The target is the toxin component of a Streptococcus toxin-antitoxin system, or possibly one domain of it. The site is a patch of beta strands and neighbouring loops, and the binder is an antibody Fv.

Target sequence: MYSKLEIEDLLEEIKSLIQSKSYMISTGENREKNEEFMSEFNLKDEEICKLLMQIEYSDFCECLHPYDVLRNHEDYYLFAPEFTLTDLFGDELQVIVYVKIIIKNDKANQPFLVVVSFHRPDESKALNYQFK

Starting antibody: VH: QVQLVQSGAEVKKPGASVKVSCKASGYTFTDYFINWMRQAPGQGLEWMGWILPPSGQTTYADKFQGRVTFTLDTSISTAYMELSRLRSDDTAVYYCAREEFGGGSYSPIDIWGQGTLVTVSS VL: DVVMTQSPLSLPVTLGQPASISCRSSQSLRFVEAFDVLHWYLQKPGQSPQLLIYEASNRDSGVPDRFSGSGSGTDFTLKISRVEAEDVGVYYCMQGLYSPTTFGQGTKLEIK

In silico complex, binder last:
Amino acid sequence: MYSKLEIEDLLEEIKSLIQSKSYMISTGENREKNEEFMSEFNLKDEEICKLLMQIEYSDFCECLHPYDVLRNHEDYYLFAPEFTLTDLFGDELQVIVYVKIIIKNDKANQPFLVVVSFHRPDESKALNYQFK
Amino acid sequence: QVQLVQSGAEVKKPGASVKVSCKASGYTFTDYFINWMRQAPGQGLEWMGWILPPSGQTTYADKFQGRVTFTLDTSISTAYMELSRLRSDDTAVYYCAREEFGGGSYSPIDIWGQGTLVTVSS
Amino acid sequence: DVVMTQSPLSLPVTLGQPASISCRSSQSLRFVEAFDVLHWYLQKPGQSPQLLIYEASNRDSGVPDRFSGSGSGTDFTLKISRVEAEDVGVYYCMQGLYSPTTFGQGTKLEIK
């Protein structure tokens, strides 16, 4: 369980990395859900960054701790904000977006943000908001 | 246009040193690692290390540690590789190549120089 | 060091036919459940290597869509759907996750 302050501090770090362009958004064959979602709403990196800047502590769900595969602890943070998005037909929709992110160090030991997931949540899986 | 242009071929004797230059143009030099690779005649590619132009931070492959030095002159967007105590098995084509730094980290090595043949013979 | 193993090492192909090259790494190349740090290069005769595929499956700008990459973790494949004369050269896979960066041995593609 996290305090409100801890999540707000985390979000400040996330948003700082976005503003300094120290981020990447996962794409390609292994992240088809991200690509499909981005295509559905015509989202480019800049638009995704604007949406990420809107995330609040109350959107926080949980932190996942997968086993240490590379001798590193990997803390994945899950948020499920609701955004107003415009689809390719011009319709505005209220969409809950499953956001899975992690902060890592690059080859030069500088932090950067990885956006692992940015798509609709799995309908078979309940979202557990910690602060709602 | 993005280019990496290397210095010309060199012939050296065993025990000597060689310094290869790599001049970058068409992009922001300080946004990219410069990697160094070599390829012996008829053989595959071998990574030697990288240098990061903003800081001068380097990483050398263990095989070359103590014999290779990477340096920069950022005022002319140029990287240098110096290999000392040359042996005949250092005969190879030496390449510089850029790799984007920041904004995503583990980017590919995308643009390569034309290569510099270094021949070491007694 | 991460060992990258390519197969086959020699690949004679009839013009217009498909080709497939395998690359296996001794360690998983998966970065943070996001992507695999595995890249494919073509070195045409007398030329420097050129990037074809980055992060296992993304084509570099200007690379024809007959080239595709797939796989994850330790097993990766480069496919050419219809081989053309300009595809002749040596293909290398490269892992960029672990230091030292390492390459496969190369696969020489020739038109038979």
């Amino acid at each position: 369980m996290y305090s409100k302050l801890e999540i707000e501090d985390l979000l400040e770090e996330i948003k700082s990395l976005i503003q300094s362009k120290s981020y990447m958004i996962s794409t390609g064959e292994n992240r088809e859900k991200n690509e499909e979602f981005m295509s559905e709403f015509n989202l480019k990196d800049e638009e995704i960054c604007k949406l990420l800047m809107q995330i609040e502590y109350s959107d926080f769900c949980e932190c996942l701790h997968p086993y240490d595969v590379l001798r590193n602890h990997e803390d994945y943070y899950l948020f499920a904000p609701e955004f107003t998005l415009t689809d390719l037909f011009g319709d505005e929709l209220q969409v809950i977006v499953y956001v899975k992110i992690i902060i890592k160090n690059d080859k030069a030991n500088q932090p950067f943000l990885v956006v692992v997931s940015f798509h609709r949540p799995d309908e078979s899986k309940a979202l557990n908001y910690q602060f709602k | 246009q993005v280019q990496l242009v290397q210095s010309g071929a060199e012939v050296k004797k065993p025990g000597a040193s060689v310094k290869v230059s790599c001049k970058a143009s068409g992009y922001t030099f300080t946004d990219y690692f410069i990697n160094w690779m070599r390829q012996a005649p008829g053989q595959g590619l071998e990574w030697m290390g990288w240098i990061l132009p903003p800081s001068g931070q380097t990483t050398y492959a263990d095989k070359f540690q103590g014999r290779v030095t990477f340096t920069l002159d950022t005022s002319i967007s140029t990287a240098y590789m110096e290999l000392s105590r040359l042996r005949s098995d250092d005969t190879a084509v030496y390449y510089c190549a850029r790799e984007e730094f920041g904004g995503g980290s583990y980017s590919p090595i995308d643009i390569w120089g034309q290569g510099t043949l270094v021949t070491v013979s007694s | 060091d991460v060992v990258m193993t390519q197969s086959p090492l020699s690949l004679p192909v009839t013009l217009g036919q498909p080709a497939s090259i395998s690359c296996r790494s001794s360690q998983s190349l998966r970065f943070v459940e996001a992507f695999d740090v595995l890249h494919w290069y073509l070195q045409k005769p007398g030329q420097s290597p050129q990037l074809l595929i980055y992060e296992a499956s993304n084509r570099d700008s200007g690379v024809p869509d007959r080239f595709s990459g797939s796989g994850s973790g330790t097993d990766f494949t480069l496919k050419i759907s219809r081989v053309e004369a300009e595809d002749v050269g040596v293909y290398y896979c490269m892992q960029g996750l672990y230091s030292p960066t390492t390459f496969g041995q190369g696969t020489k593609l020739e038109i038979k």

The structures are predicted, and binding outcomes are computed from their interfaces rather than measured. Numbering is sequential along each chain. Each step modifies the parent sequence, meaning the best design so far, and is judged against it.

## Step 1: Heavy-chain F33V, light-chain V32L/E33W

Heavy-chain Phe33 rests against target Ala108. Light-chain Val32 touches target Ile102, Lys104 and Val114, and both it and light-chain Glu33 form backbone hydrogen bonds to target Tyr76. The substitutions are predicted to weaken binding greatly and are discarded. No reliable pose emerges, but the larger light-chain residues may crowd a closely fitted loop.

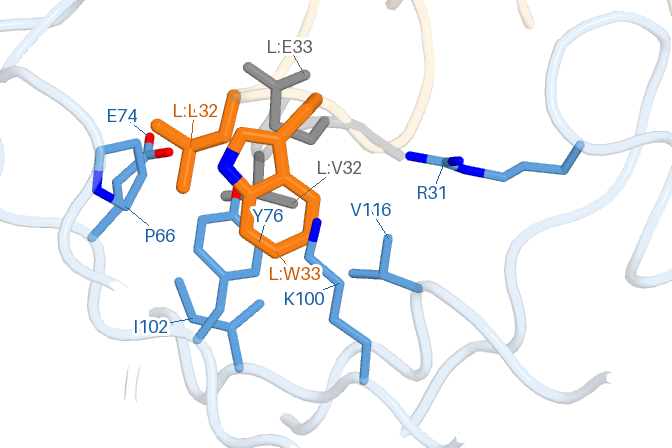
Light-chain V32L/E33W overlaid on the parent pose near target Arg31, Tyr76 and Ile102, with old side chains gray, new ones orange and target residues blue. In every panel, a dashed line is a polar contact in that particular model; some don't hold up in repeat predictions, and the text doesn't count them.

## Step 2: Light-chain V32M/E33T

The same light-chain pair beside target Tyr76 changes, now with the heavy chain untouched. This variant is predicted to bind worse, so the parent sequence stays. Its placement is uncertain, and either substitution could be disturbing how CDR-L1 meets the strands.

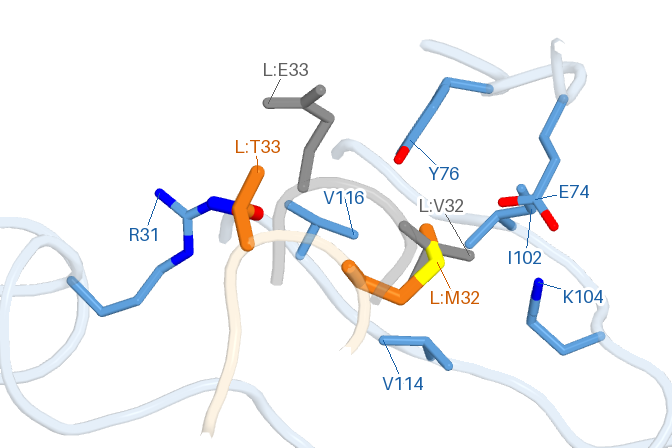
Light-chain V32M/E33T near target Tyr76, Ile102 and Lys104.

## Step 3: Heavy-chain G103K/G104Y

Both CDR-H3 glycines graze target Tyr23 and Met24. Replacing them is predicted to be neutral, and neither substitution is kept. The lysine only brushes Tyr23 and the tyrosine finds no consistent partner, suggesting that the added bulk goes unused.

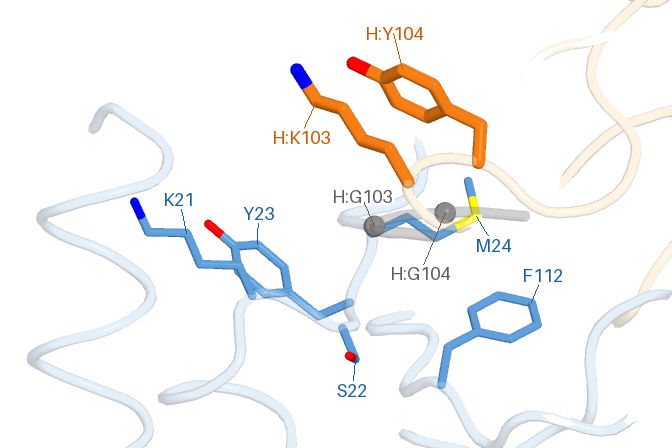
Heavy-chain G103K/G104Y near target Tyr23 and Met24.

## Step 4: Heavy-chain F101L, light-chain R30W/F31V

Heavy-chain Phe101 touches target Ala108. Light-chain Arg30 sits near the like-charged target Arg31, while light-chain Phe31 lies against target Lys104, Phe112 and Val114. The combination is expected to reduce affinity sharply and is dropped. With no dependable pose, one plausible explanation is that losing the Phe31 ring costs more than relieving charge repulsion gains.

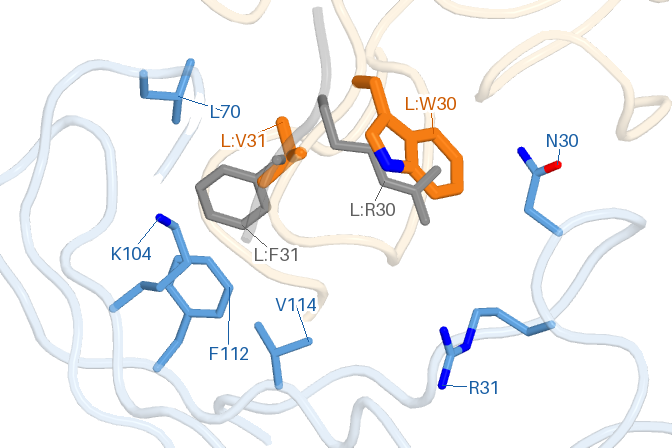
Light-chain R30W/F31V near target Arg31, Phe112 and Val114.

## Step 5: Heavy-chain F101R/G104E

Charged residues replace Phe101, beside target Ala108, and Gly104, which skims target Tyr23, Met24 and Phe112. Predicted binding hardly changes, and the parent sequence stands. The arginine makes no lasting contact and the glutamate only faint ones, so the ring at heavy-chain 101 appears dispensable.

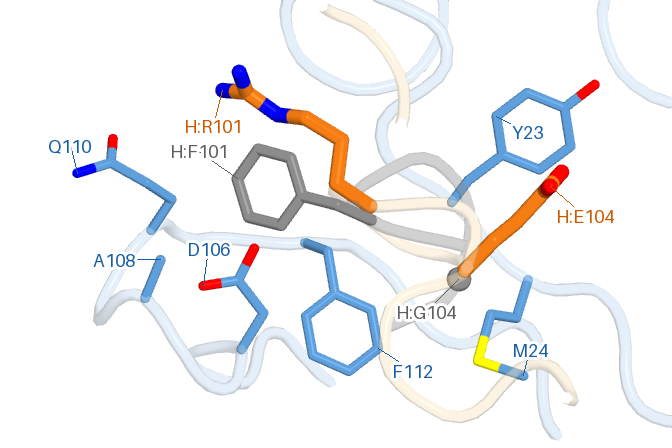
Heavy-chain F101R/G104E near target Met24, Asp106 and Ala108.

## Step 6: Heavy-chain P54E/G102R

Neither Pro54 nor Gly102 consistently touches the target. The pair of substitutions is predicted to strengthen binding and enters the parent sequence. The arginine lightly reaches target Ser20, Lys21 and Ser22, the glutamate has no steady partner, and heavy-chain Phe33 gains contact with target Lys107. The benefit may be partly indirect and cannot be assigned to either substitution.

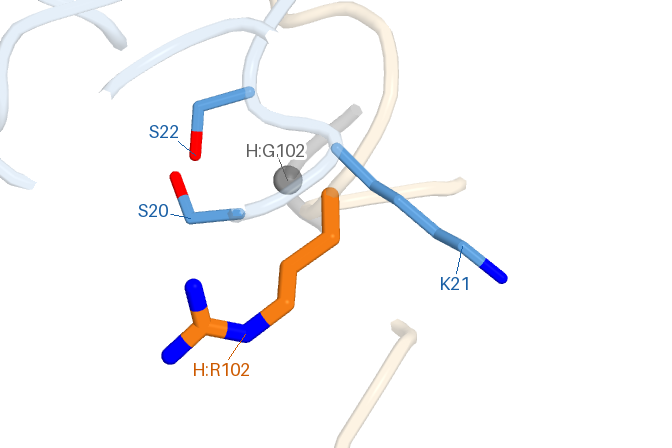
Heavy-chain G102R near target Ser20, Lys21 and Ser22.

## Step 7: Heavy-chain Y106F, light-chain D36R

Heavy-chain Tyr106 leans on target Lys107, while light-chain Asp36 has no regular contact. The change is expected to neither help nor hurt and is not retained. The phenylalanine meets target Lys107 and Phe112, and the arginine stays unengaged. The tyrosine hydroxyl therefore seems unnecessary in this background.

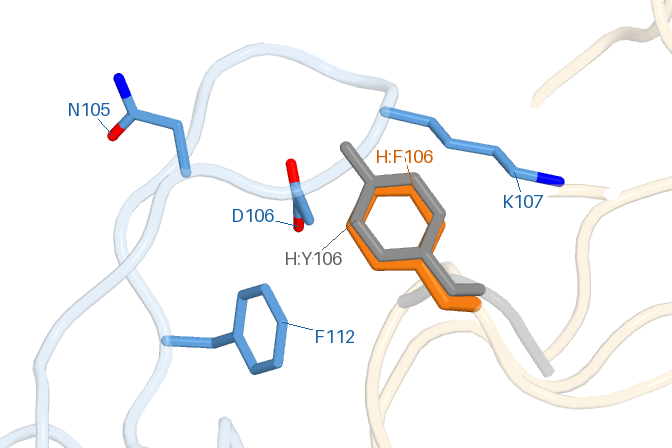
Heavy-chain Y106F near target Lys107 and Phe112.

## Step 8: Light-chain E33K/A34V

In the current parent sequence, Glu33 contacts target Tyr76 and forms a salt bridge with target Lys100, while Ala34 brushes target Ser26. These substitutions are predicted to be deleterious and are rejected. The valine gains packing against target Ser26 and Val116, but the lysine loses the salt bridge and most of the Tyr76 contact. Reversing the charge near Lys100 probably outweighs the added packing.

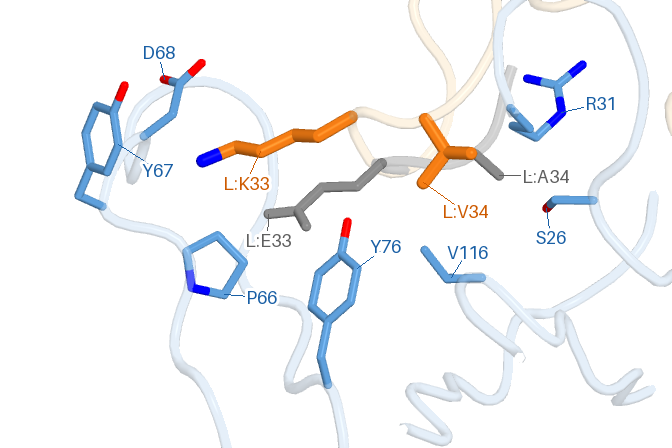
Light-chain E33K/A34V near target Ser26, Tyr76 and Val116.

## Step 9: Heavy-chain S105R, light-chain E33Y

Heavy-chain Ser105 nestles against target Asp106 and Phe112, and light-chain Glu33 pairs with target Lys100. The variant is predicted to bind far worse and is set aside. It cannot be placed reliably. Tyrosine cannot supply the salt bridge, and arginine may be too large for the serine's space, so either could be responsible.

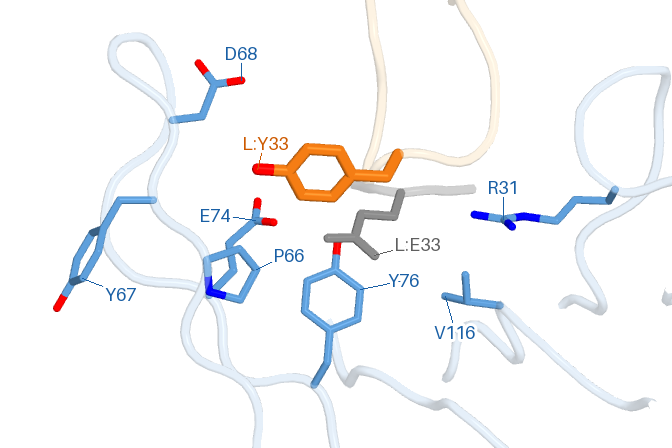
Light-chain E33Y near target Arg31 and Tyr76.

## Step 10: Heavy-chain F101N/P108G, light-chain Y98H

Heavy-chain Phe101 now rests on target Asp106, heavy-chain Pro108 has no stable contact, and light-chain Tyr98 grazes target Arg71. Together the substitutions are expected to enhance affinity, and all are carried forward.

The new residues touch little themselves. However, heavy-chain Arg102 now lies against target Ser22 and hydrogen-bonds to target Gln110 and, through its backbone, Asp106. A smaller neighbour and a more flexible CDR-H3 may let it settle there.

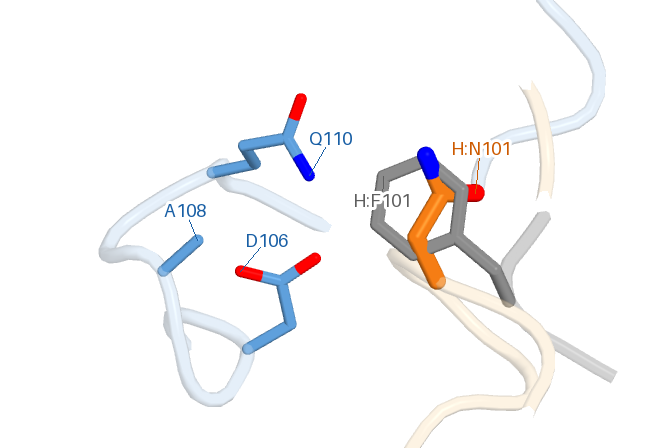
Heavy-chain F101N near target Asp106 and Gln110.

## Step 11: Heavy-chain N101K, light-chain F35Y/G96S

Heavy-chain Asn101 skims target Asp106 and Gln110. Light-chain Phe35 touches target Met24, and the backbone of light-chain Gly96 hydrogen-bonds to target Lys107. The set is predicted to be neutral, leaving the parent sequence unchanged.

The pose shifts: the new lysine forms a salt bridge with Asp106 and a hydrogen bond with Gln110, and the tyrosine adds contact with target Val114. Meanwhile, heavy-chain Arg102 loses its bonds to Asp106 and Gln110, and light-chain 96 its bond to Lys107. Gains and losses apparently cancel.

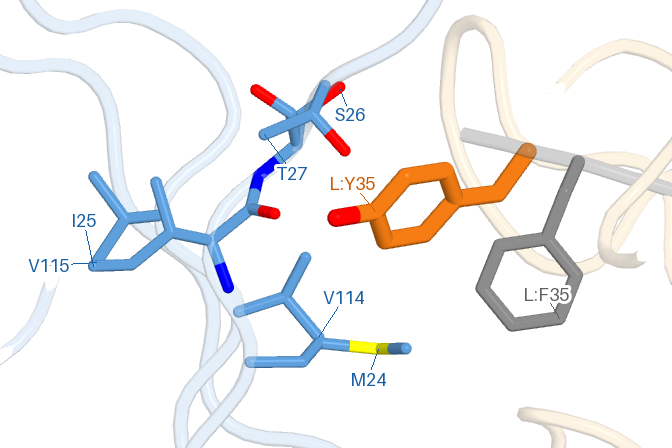
Light-chain F35Y near target Met24 and Val114.

## Step 12: Heavy-chain R102Q/Y106R, light-chain E33S

Heavy-chain Arg102 engages target Ser22, Asp106 and Gln110, heavy-chain Tyr106 covers target Lys107 and Phe112, and light-chain Glu33 holds target Tyr76 and Lys100. Replacing them is expected to hurt binding badly, and the variant is discarded.

The glutamine makes only glancing contacts, the new arginine lies on target Met24, and the serine bonds to target Arg31 through its backbone but offers no salt bridge. Several interactions disappear together, probably too many for the new contacts to offset.

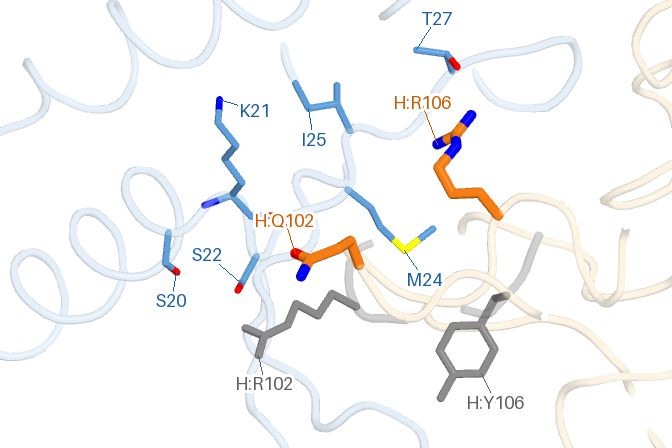
Heavy-chain R102Q/Y106R near target Ser22 and Met24, with the parent antibody overlaid on the new pose.

## Step 13: Heavy-chain F33Y, light-chain V37A

Heavy-chain Phe33 sits against target Lys107 and Ala108, whereas light-chain Val37 has no persistent contact. The pair is predicted to be beneficial and joins the parent sequence. The tyrosine keeps the packing and adds hydrogen bonds to target Asp106 and the backbone of Lys107 and Ala108, although heavy-chain Arg102 releases target Gln110. A hydroxyl facing this polar loop is the likely reason, but F33Y is not tested alone.

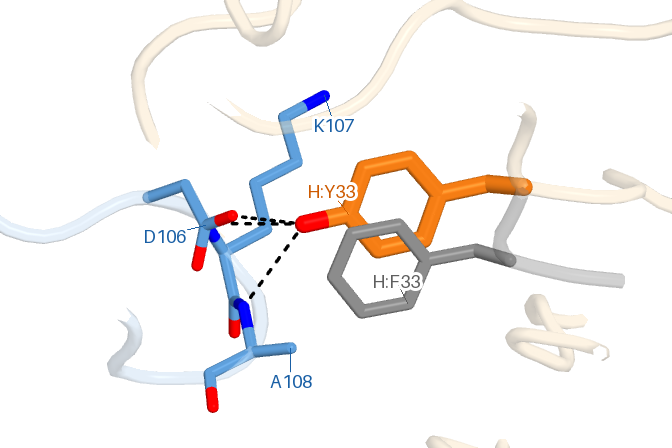
Heavy-chain F33Y near target Asp106, Lys107 and Ala108.

## Step 14: Heavy-chain W50Y/Y106Q

Trp50 presses on target Lys107 and Ala108. Tyr106 contacts target Asp106, Lys107 and Phe112 and hydrogen-bonds to the backbone of target Asn105. The substitutions are predicted to weaken binding severely and are not kept. No trustworthy pose results, but reduced aromatic surface around Lys107 is a reasonable explanation.

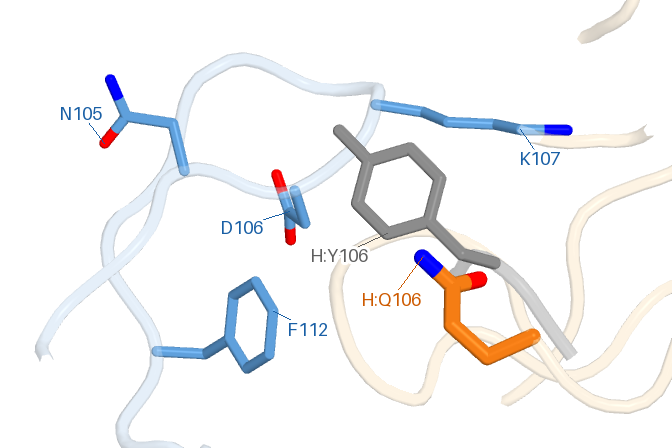
Heavy-chain Y106Q near target Asn105, Lys107 and Phe112.

## The resulting design

The best design carries heavy-chain F33Y/P54E/F101N/G102R/P108G and light-chain V37A/Y98H. It is predicted to bind far better than the starting antibody, with moderate confidence in the modelled interface.

Final antibody: VH: QVQLVQSGAEVKKPGASVKVSCKASGYTFTDYYINWMRQAPGQGLEWMGWILPESGQTTYADKFQGRVTFTLDTSISTAYMELSRLRSDDTAVYYCAREENRGGSYSGIDIWGQGTLVTVSS VL: DVVMTQSPLSLPVTLGQPASISCRSSQSLRFVEAFDALHWYLQKPGQSPQLLIYEASNRDSGVPDRFSGSGSGTDFTLKISRVEAEDVGVYYCMQGLHSPTTFGQGTKLEIK

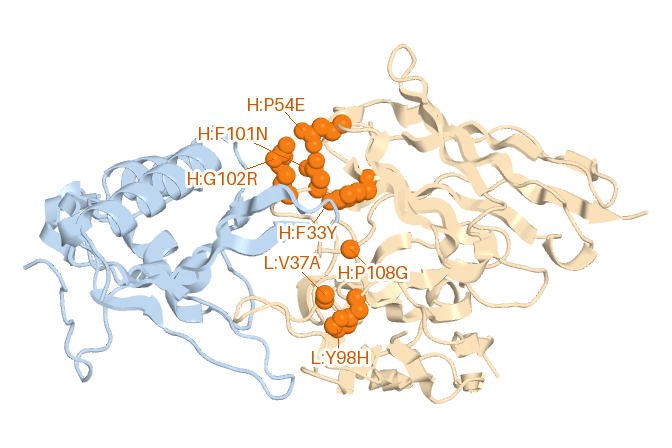
The final complex, with the target pale blue, the antibody pale orange and side chains that differ from the start as orange spheres.

The predictions favor a binder that surrounds target Asp106, Lys107 and Ala108 with aromatic and polar groups. In the heavy chain, that means tyrosine at 33, tryptophan at 50, an aromatic ring at 106 and Glu99 to pair with Lys107. They also favor a small residue at heavy-chain 105 and an arginine at 102 reaching toward target Ser22.

On the light chain, the favored pattern is aromatic Phe31 and compact Val32 against the target's strands, a ring at 35 against target Met24, and acidic Glu33 by target Tyr76 and Lys100. Every variant replacing that glutamate is predicted to bind worse, although each also carries other substitutions. The predictions argue against removing this charge or shrinking the central aromatic residues, and they show no gain from added bulk or charge at heavy-chain 103 and 104.